A protein surface that mixes aromatic rings, aliphatic side chains and acidic groups poses a chemical problem: a binder must cover the nonpolar parts closely without stripping water from polar groups that it cannot pair. The site considered here, on 3-hydroxybutyryl-CoA dehydratase from Pseudomonadota, was such a surface, formed mainly by strands and their neighboring loops. All structures and binding effects described here came from computational prediction, not from laboratory experiments.

Target sequence: MAREHMVSSFQAAAKSGNYDERPMLPADVDLQFHLSRNNRPQPFWLICEHDTVITTLSGEGTVEFKDAPVLRHTYETGDYIYVPAGTPSRIIPKKRSVQYRYKAAEAGLEGVAWYCEKCGCQLYREVWDTADELSQAAYFRITRKFNDNSNQRKCRSCGKLHPKADLKGIRWDKVVNELPQHLSRS

Starting binder: DDYYHYSLRGMISMTKRLLKSVRKLIESDSTSEEDKEEYRFIESFLEFFLEDLEADLRELEESQ

Structure prediction before any mutation:
């Protein structure tokens, strides 16, 4: 496992991209600690079956929430944000941010969702089991499907067409290829 | 308020669990020295955040 980490902490941070969610600990350790280097808005709203924590090593921005008593929380360097289980969240950096997310090691349900920018109605949501599919693989597959399917992007309530999610700088297909296959659980 | 208080306690608990796991990795003979350096960085990071979280919790409880 040591060599399969493949990079030192310094190199990992330098090579991390937007929402990579790169695991920094061996797969069988609870909790997991995932690294991303974010300079664009998260291209979807993320939903996890378990509680997560977003910590910010450097940067600033906002995390937005759906279906929660607090709808947004600003962050800066050194800040931490609690995301309760089942709460859709979206990171929106103002500056390049190096961020970690605490993740459960136990396989479970994750989902991604989009909401109409005009009226807030849910446009599309898809859920998968991380026992069956790596999070980064699901992120890539579902977001491409959303981008290619105008019916999923069209608001049923007001008719507004959601823009395609911006995948510039997203490297999920590369991250998946770099993870050991025998450690397919997230 | 009650939500923030609960959130702080949850984050402290999760950070402590992470720290426990990271410390075990550092102490393990099966962990390479290269990986131990990585885990020591993570340990320092989590210790720094745990200190901040616990200070925030103390401040919150003192204001109530």
């Amino acid at each position: 496992m040591a060599r399969e980490h493949m990079v030192s902490s310094f190199q990992a941070a330098a090579k991390s991209g937007n929402y990579d969610e790169r695991p920094m600990l061996p797969a069988d350790v609870d909790l997991q600690f995932h690294l991303s280097r974010n300079n664009r808005p998260q291209p979807f709203w993320l939903i996890c079956e378990h509680d997560t924590v977003i910590t910010t090593l450097s940067g600033e921005g906002t995390v937005e929430f759906k279906d929660a008593p607090v709808l947004r929380h600003t962050y800066e360097t050194g800040d931490y944000i609690y995301v309760p289980a089942g709460t859709p969240s979206r990171i929106i950096p103002k500056k390049r941010s190096v961020q970690y997310r605490y993740k459960a090691a136990e396989a479970g349900l994750e989902g991604v969702a989009w909401y109409c920018e005009k009226c807030g109605c849910q446009l599309y949501r898809e859920v998968w089991d991380t026992a069956d599919e790596l999070s980064q693989a699901a992120y890539f597959r579902i977001t491409r499907k959303f981008n290619d399917n105008s019916n999923q992007r069209k608001c049923r309530s007001c008719g507004k067409l959601h823009p395609k999610a911006d995948l510039k700088g997203i490297r999920w297909d590369k991250v998946v290829n770099e993870l050991p296959q025998h450690l397919s659980r997230s | 308020d009650d939500y923030y208080h609960y959130s702080l306690r949850g984050m402290i608990s999760m950070t402590k669990r992470l720290l426990k796991s990271v410390r075990k990795l550092i102490e393990s003979d099966s962990t390479s020295e290269e990986d131990k350096e990585e885990y020591r960085f993570i340990e320092s990071f989590l210790e720094f955040f745990l200190e901040d979280l616990e200070a925030d919790l103390r401040e919150l409880e003192e204001s109530q």

The binder, a 64-residue miniprotein, laid two helices against the site. Each mutant was made from the best design so far, called the incumbent, and compared with it. Swaps always refer to binder residues.

## Mutant 1: positions 14 and 41

M14→T + F41→R brought a large decline in predicted affinity from the incumbent. In the first helix, M14 had reached target L31, D51, T52, V53 and Y102, while F41 in the second had rested on target S9. The mutant could not be placed reliably on the target. Threonine may have been too short to span methionine's patch, but arginine also replaced a ring with a charge, so neither swap could be blamed alone.

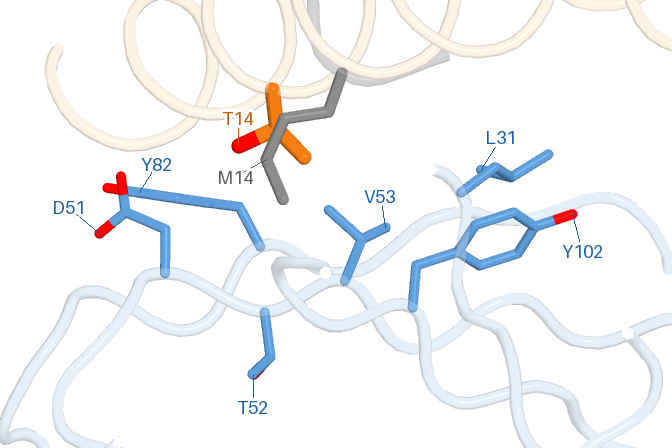
M14→T near target L31, D51, T52, V53, Y82 and Y102, with the old side chain gray, the new one orange and target residues blue. Throughout, dashed lines are the polar contacts of just the one model drawn; the text follows the consensus of the predictions, so the two can differ.

## Mutant 2: positions 7 and 18

S7→E + L18→V gave a far looser predicted binder than the incumbent. S7 had lain against target Y82, and L18 had nestled among target L31, F33 and Y102. No trustworthy complex emerged. A charge beside the tyrosine ring and a shortened side chain in the nonpolar cluster were both plausible causes.

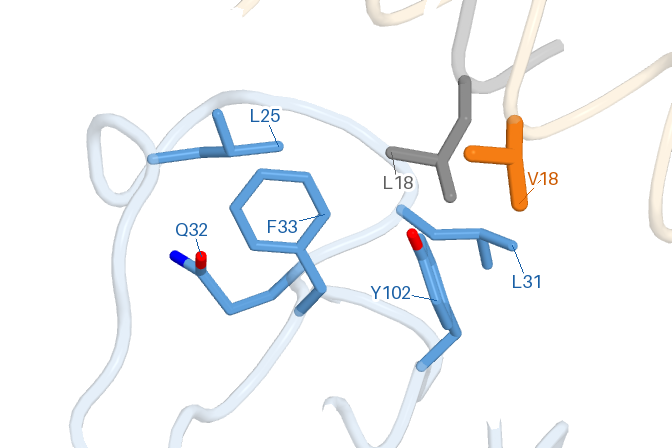
L18→V beside target L25, L31, Q32, F33 and Y102.

## Mutant 3: positions 11 and 22

With M11→E + V22→M, the modelled binder greatly underperformed the incumbent. M11 had fitted among target V53, Y80 and Y82, and V22 had touched target L25. The mutant's binding position was uncertain. Burying a carboxylate among nonpolar groups is costly, which made glutamate the likelier culprit, although the longer residue at 22 might also have interfered.

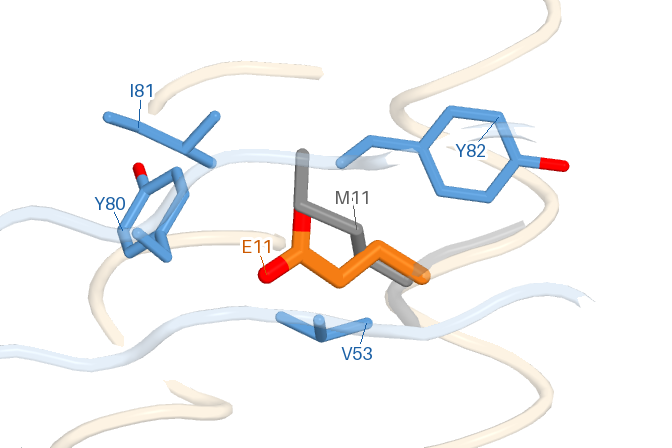
M11→E, laid onto the earlier design's pose, with target V53, Y80, I81 and Y82.

## Mutant 4: position 18

When L18→F was introduced, the predicted verdict was severe impairment. Leucine's contacts with target L31, F33 and Y102 gave way to no dependable binding arrangement, and this time a single swap was responsible. Phenylalanine is hydrophobic too, so the inference was one of shape: the space probably suited a branched leucine better than a larger, rigid ring.

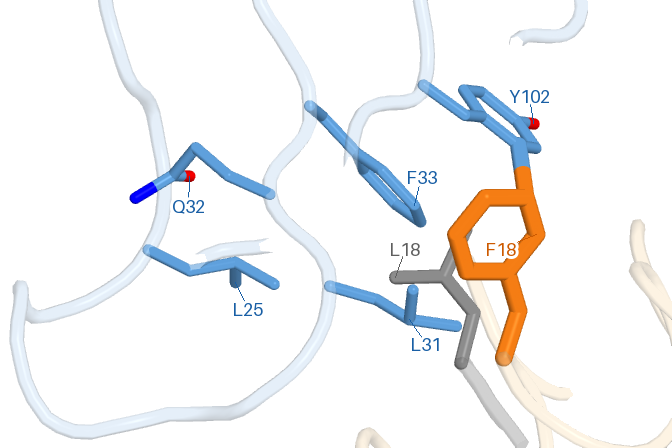
L18→F among target L25, L31, Q32, F33 and Y102.

## Mutant 5: positions 18 and 39

In the computed complex, L18→F + Y39→K was strongly affinity-reducing. Besides altering the leucine cluster, it removed Y39, a second-helix ring that had covered target L25 and P26. Again the binder found no convincing placement. Since phenylalanine at 18 had done as much by itself, the result showed only that lysine at 39 did not rescue it.

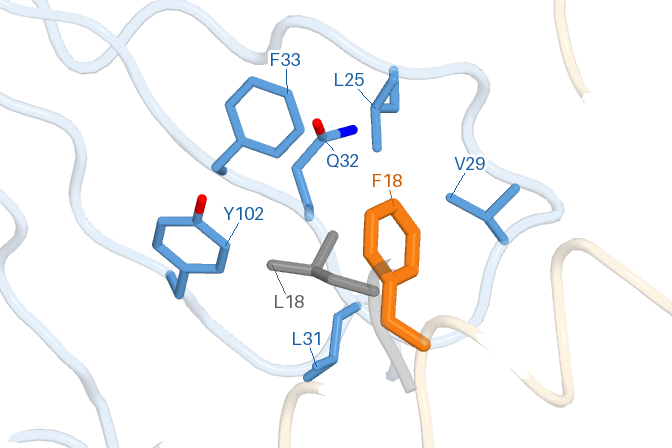
L18→F with target L25, V29, L31, Q32, F33 and Y102.

## Mutant 6: positions 18 and 32

Predicted affinity for L18→V + S32→L fell far below the incumbent's. V18 still touched target L31 but no longer reached F33 or Y102, and binder Y3 lost its contact with target P84. Position 32, in the binder's loop, made no lasting contact as either residue. Valine, one carbon shorter than leucine, appeared to underfill the cluster, though an effect of the loop swap could not be excluded.

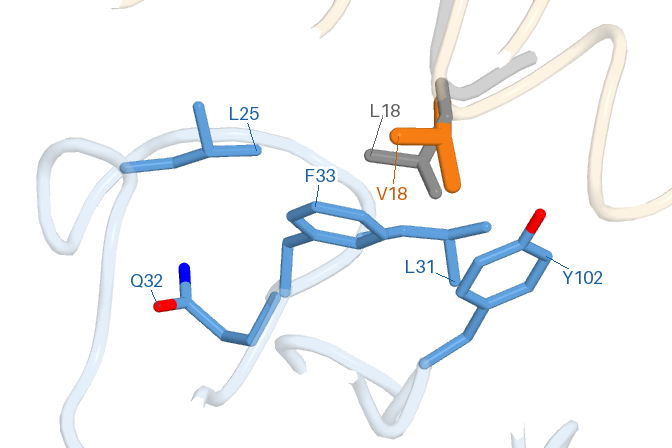
L18→V facing target L25, L31, Q32, F33 and Y102.

## Mutant 7: positions 3 and 6

The swaps Y3→I + Y6→V made a much looser binder than the incumbent in the prediction. Near the start of the first helix, Y3 had lain against target P69, V70 and P84, and Y6 against target Y82. Neither replacement kept a steady hold. Broad rings pack well on proline and on other rings, and the shorter aliphatic side chains presumably lacked their reach.

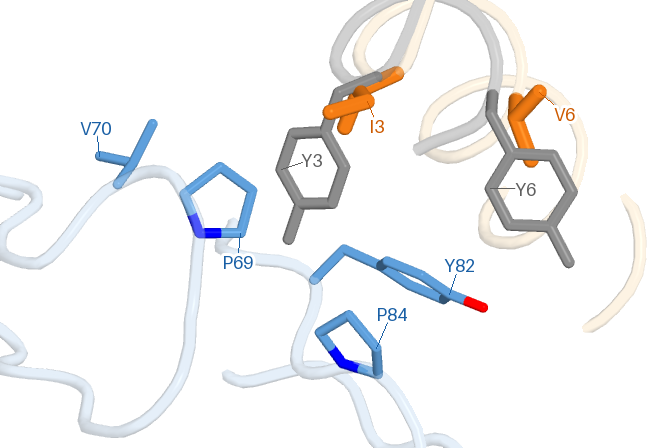
Y3→I + Y6→V near target P69, V70, Y82 and P84.

## Mutant 8: position 49

On assessment, F49→Y was predicted to underperform the incumbent by a wide margin. F49, in the second helix, had packed against target T55, G78 and Y80; with tyrosine, no reliable complex was obtained. The only addition was a hydroxyl group, which suggested that the ring's tip had no spare room, or no partner for a buried polar group.

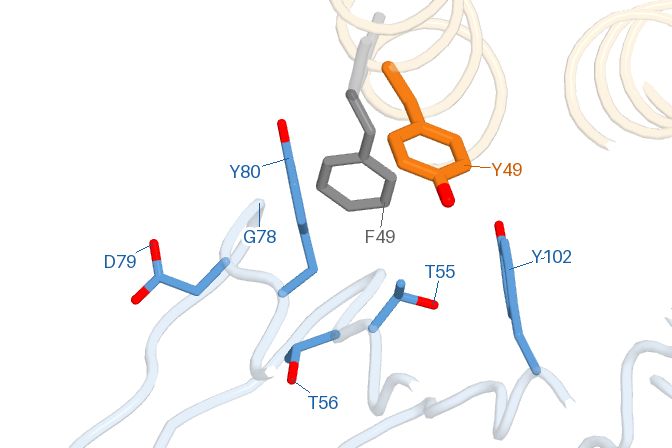
F49→Y beside target T55, T56, G78, D79, Y80 and Y102.

## Mutant 9: positions 52 and 55

When D52→K + A55→K was introduced, the predicted verdict was improvement. D52 had only grazed target Y80, whereas K52 formed a salt bridge with target D79 and a hydrogen bond to the backbone of G78. Position 55 made no persistent contact before or after. Elsewhere, binder M14 exchanged target D51 for Y82, and binder L25 left target V29. Reversing a negative charge near an aspartate offered the simplest explanation, although K55 might have helped through overall charge or helix stability. This mutant became the incumbent.

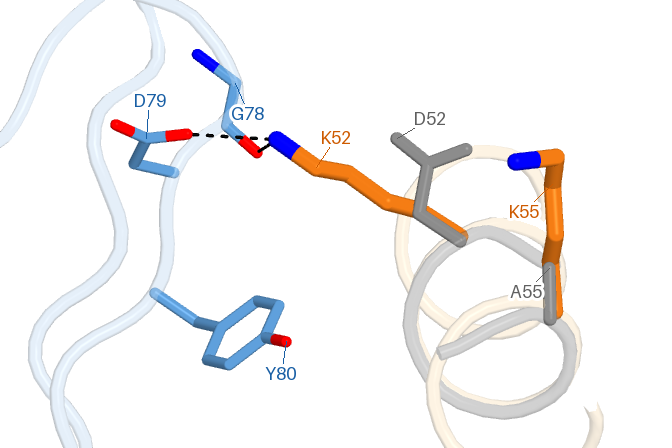
D52→K + A55→K near target G78, D79 and Y80.

## Mutant 10: positions 8 and 18

For the modelled complex, L8→Y + L18→V was an affinity-reducing change. Y8 kept leucine's packing against target Y80 and added a hydrogen bond to it, but V18 again retained only target L31. Binder T15 stopped packing on target Y102, and K52 lost both its salt bridge and its backbone hydrogen bond. The new bond evidently did not compensate, though the loss could not be apportioned between the swaps.

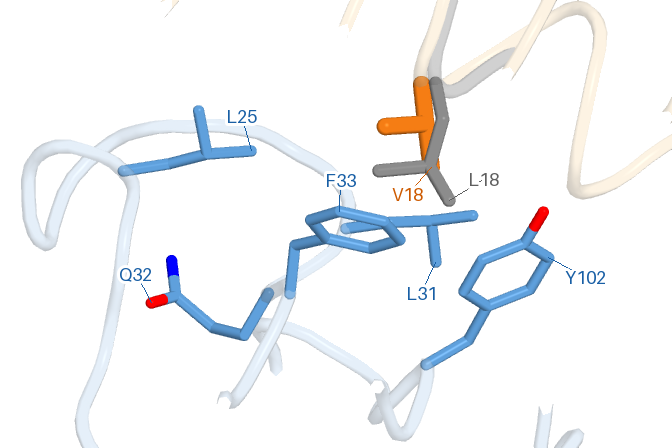
L18→V alongside target L25, L31, Q32, F33 and Y102.

## Mutant 11: positions 25 and 34

L25→I + E34→L brought a decline in computed affinity from the incumbent. Isoleucine touched target P26 just as leucine had, and position 34 had no stable contact in either form. Binder S21 gained packing on target V29, while T15 lost its packing on target Y102. These small shifts did not clearly explain the result.

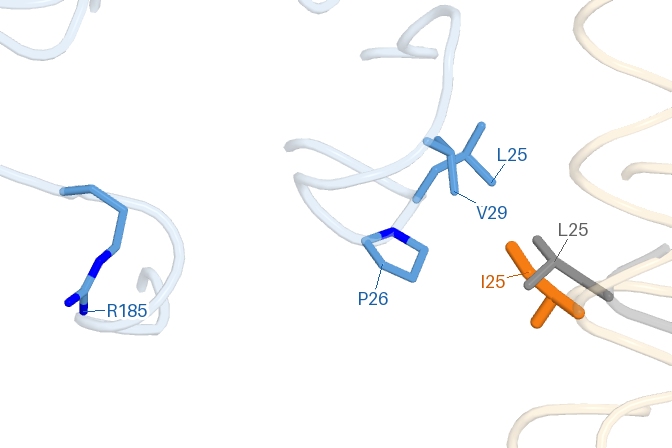
L25→I in the binder, near target L25, P26, V29 and R185.

## Mutant 12: position 8

L8→E gave a looser predicted binder than the incumbent. Glutamate still packed against target Y80 and also hydrogen-bonded to it, and binder L25 regained target V29. The contacts alone therefore did not account for the decline. Partly dehydrating a carboxylate may have cost more than the bond repaid; as with tyrosine at this position, an added hydrogen bond was no guarantee of progress.

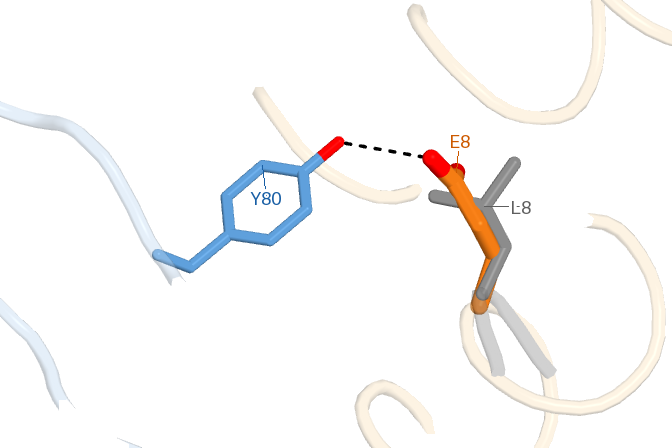
L8→E beside target Y80.

## Mutant 13: position 53

With L53→M, the modelled binder outperformed the incumbent. Both side chains packed against target Y80 from the second helix, and the only new contact was a distant one, between binder Y3 and target P69. The reason was thus unclear, but flexible, unbranched methionine may have conformed better to the ring, with which its sulfur can interact favorably. The swap was carried forward, joining the lysines in the new incumbent.

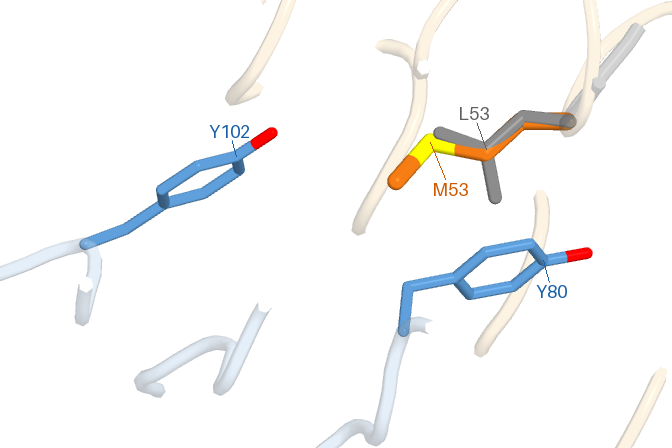
L53→M with target Y80 and Y102.

## Mutant 14: positions 6 and 56

When Y6→D + D56→E was introduced, the predicted verdict was essentially no change. Y6 by then only brushed target Y82, and aspartate made no steady contact. E56 preserved the hydrogen bond to target Y80 and added packing. Binder M11 gained target I81, while L8, F41 and F48 lost target Y80, L57 and G78, respectively. Gains and losses may have cancelled. The tolerance at 6 hinted that Y3 had been the more important tyrosine in mutant 7. The incumbent stayed.

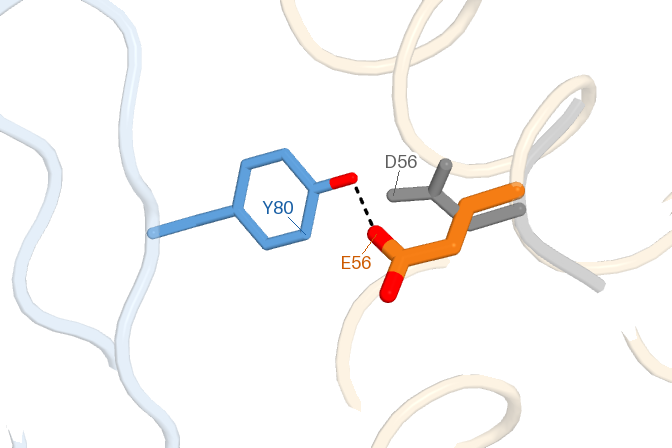
D56→E beside target Y80.

## Mutant 15: position 38

In the computed complex, E38→Q was about affinity-neutral. Glutamate, early in the second helix, had packed against target M24, and the similarly sized glutamine did likewise. The charge apparently mattered little there, and the swap was not kept.

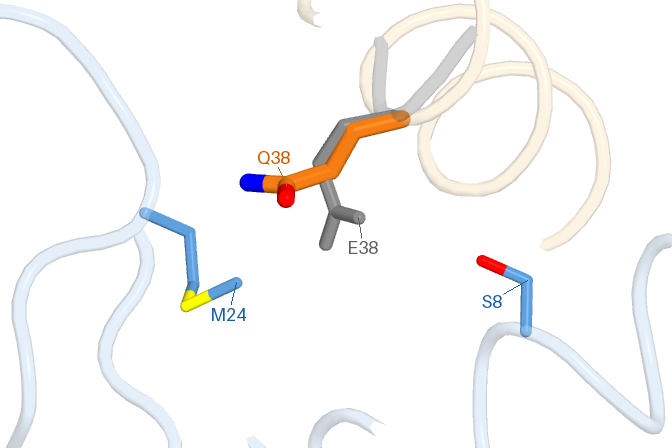
E38→Q near target S8 and M24.

## Mutant 16: positions 10 and 49

G10→T + F49→I brought an improvement in predicted affinity over the incumbent. Glycine had made no regular contact, whereas T10 packed against target Y82. I49 kept target T55 and G78 but gave up phenylalanine's contacts with D79 and Y80, and binder F45 gained target T56. Threonine may have filled a gap, and a compact residue at 49 may have eased crowding, consistent with the earlier tyrosine result. Neither swap was tested alone, and both were kept.

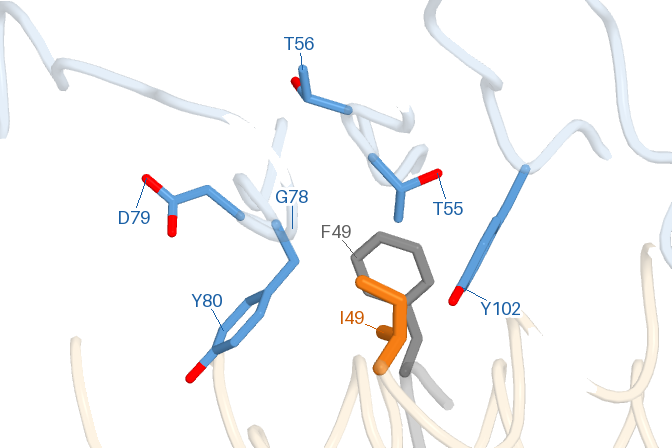
F49→I among target T55, T56, G78, D79, Y80 and Y102.

## The final design

Mutant 16 was the overall best. Carrying G10→T + F49→I + D52→K + L53→M + A55→K, it had a confidently modelled interface and was predicted to bind far better than the starting design.

Final binder: DDYYHYSLRTMISMTKRLLKSVRKLIESDSTSEEDKEEYRFIESFLEFILEKMEKDLRELEESQ

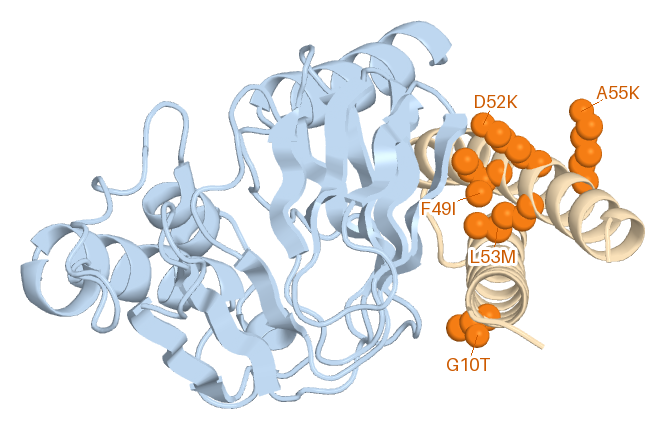
The final complex, with the target pale blue, the binder pale orange and side chains that differ from the start shown as orange spheres.

The predictions favored a closely fitted nonpolar center. Binder L18 lay among target L31, F33 and Y102, supported by M14 and L46, while M11 covered target V53, Y80 and Y82. Binder F45 spread across target F33, T55, T56, L57 and Y100, although it was never varied. Around this center, the preferred designs had tyrosine at 3 against the target's prolines, leucine at 8 and methionine at 53 against target Y80, and threonine at 10 together with isoleucine at 49.

At the edges, the predictions favored complementary polar groups: binder K52 paired with target D79 and the G78 backbone, while the unchanged R17, T15 and D56 engaged target D30, Y102 and Y80, respectively. They argued most directly against phenylalanine at binder position 18, tyrosine at 49 and glutamate at 8. On the weaker evidence of paired swaps, they also disfavored shortening positions 3, 14 or 18 and placing a charge at 11.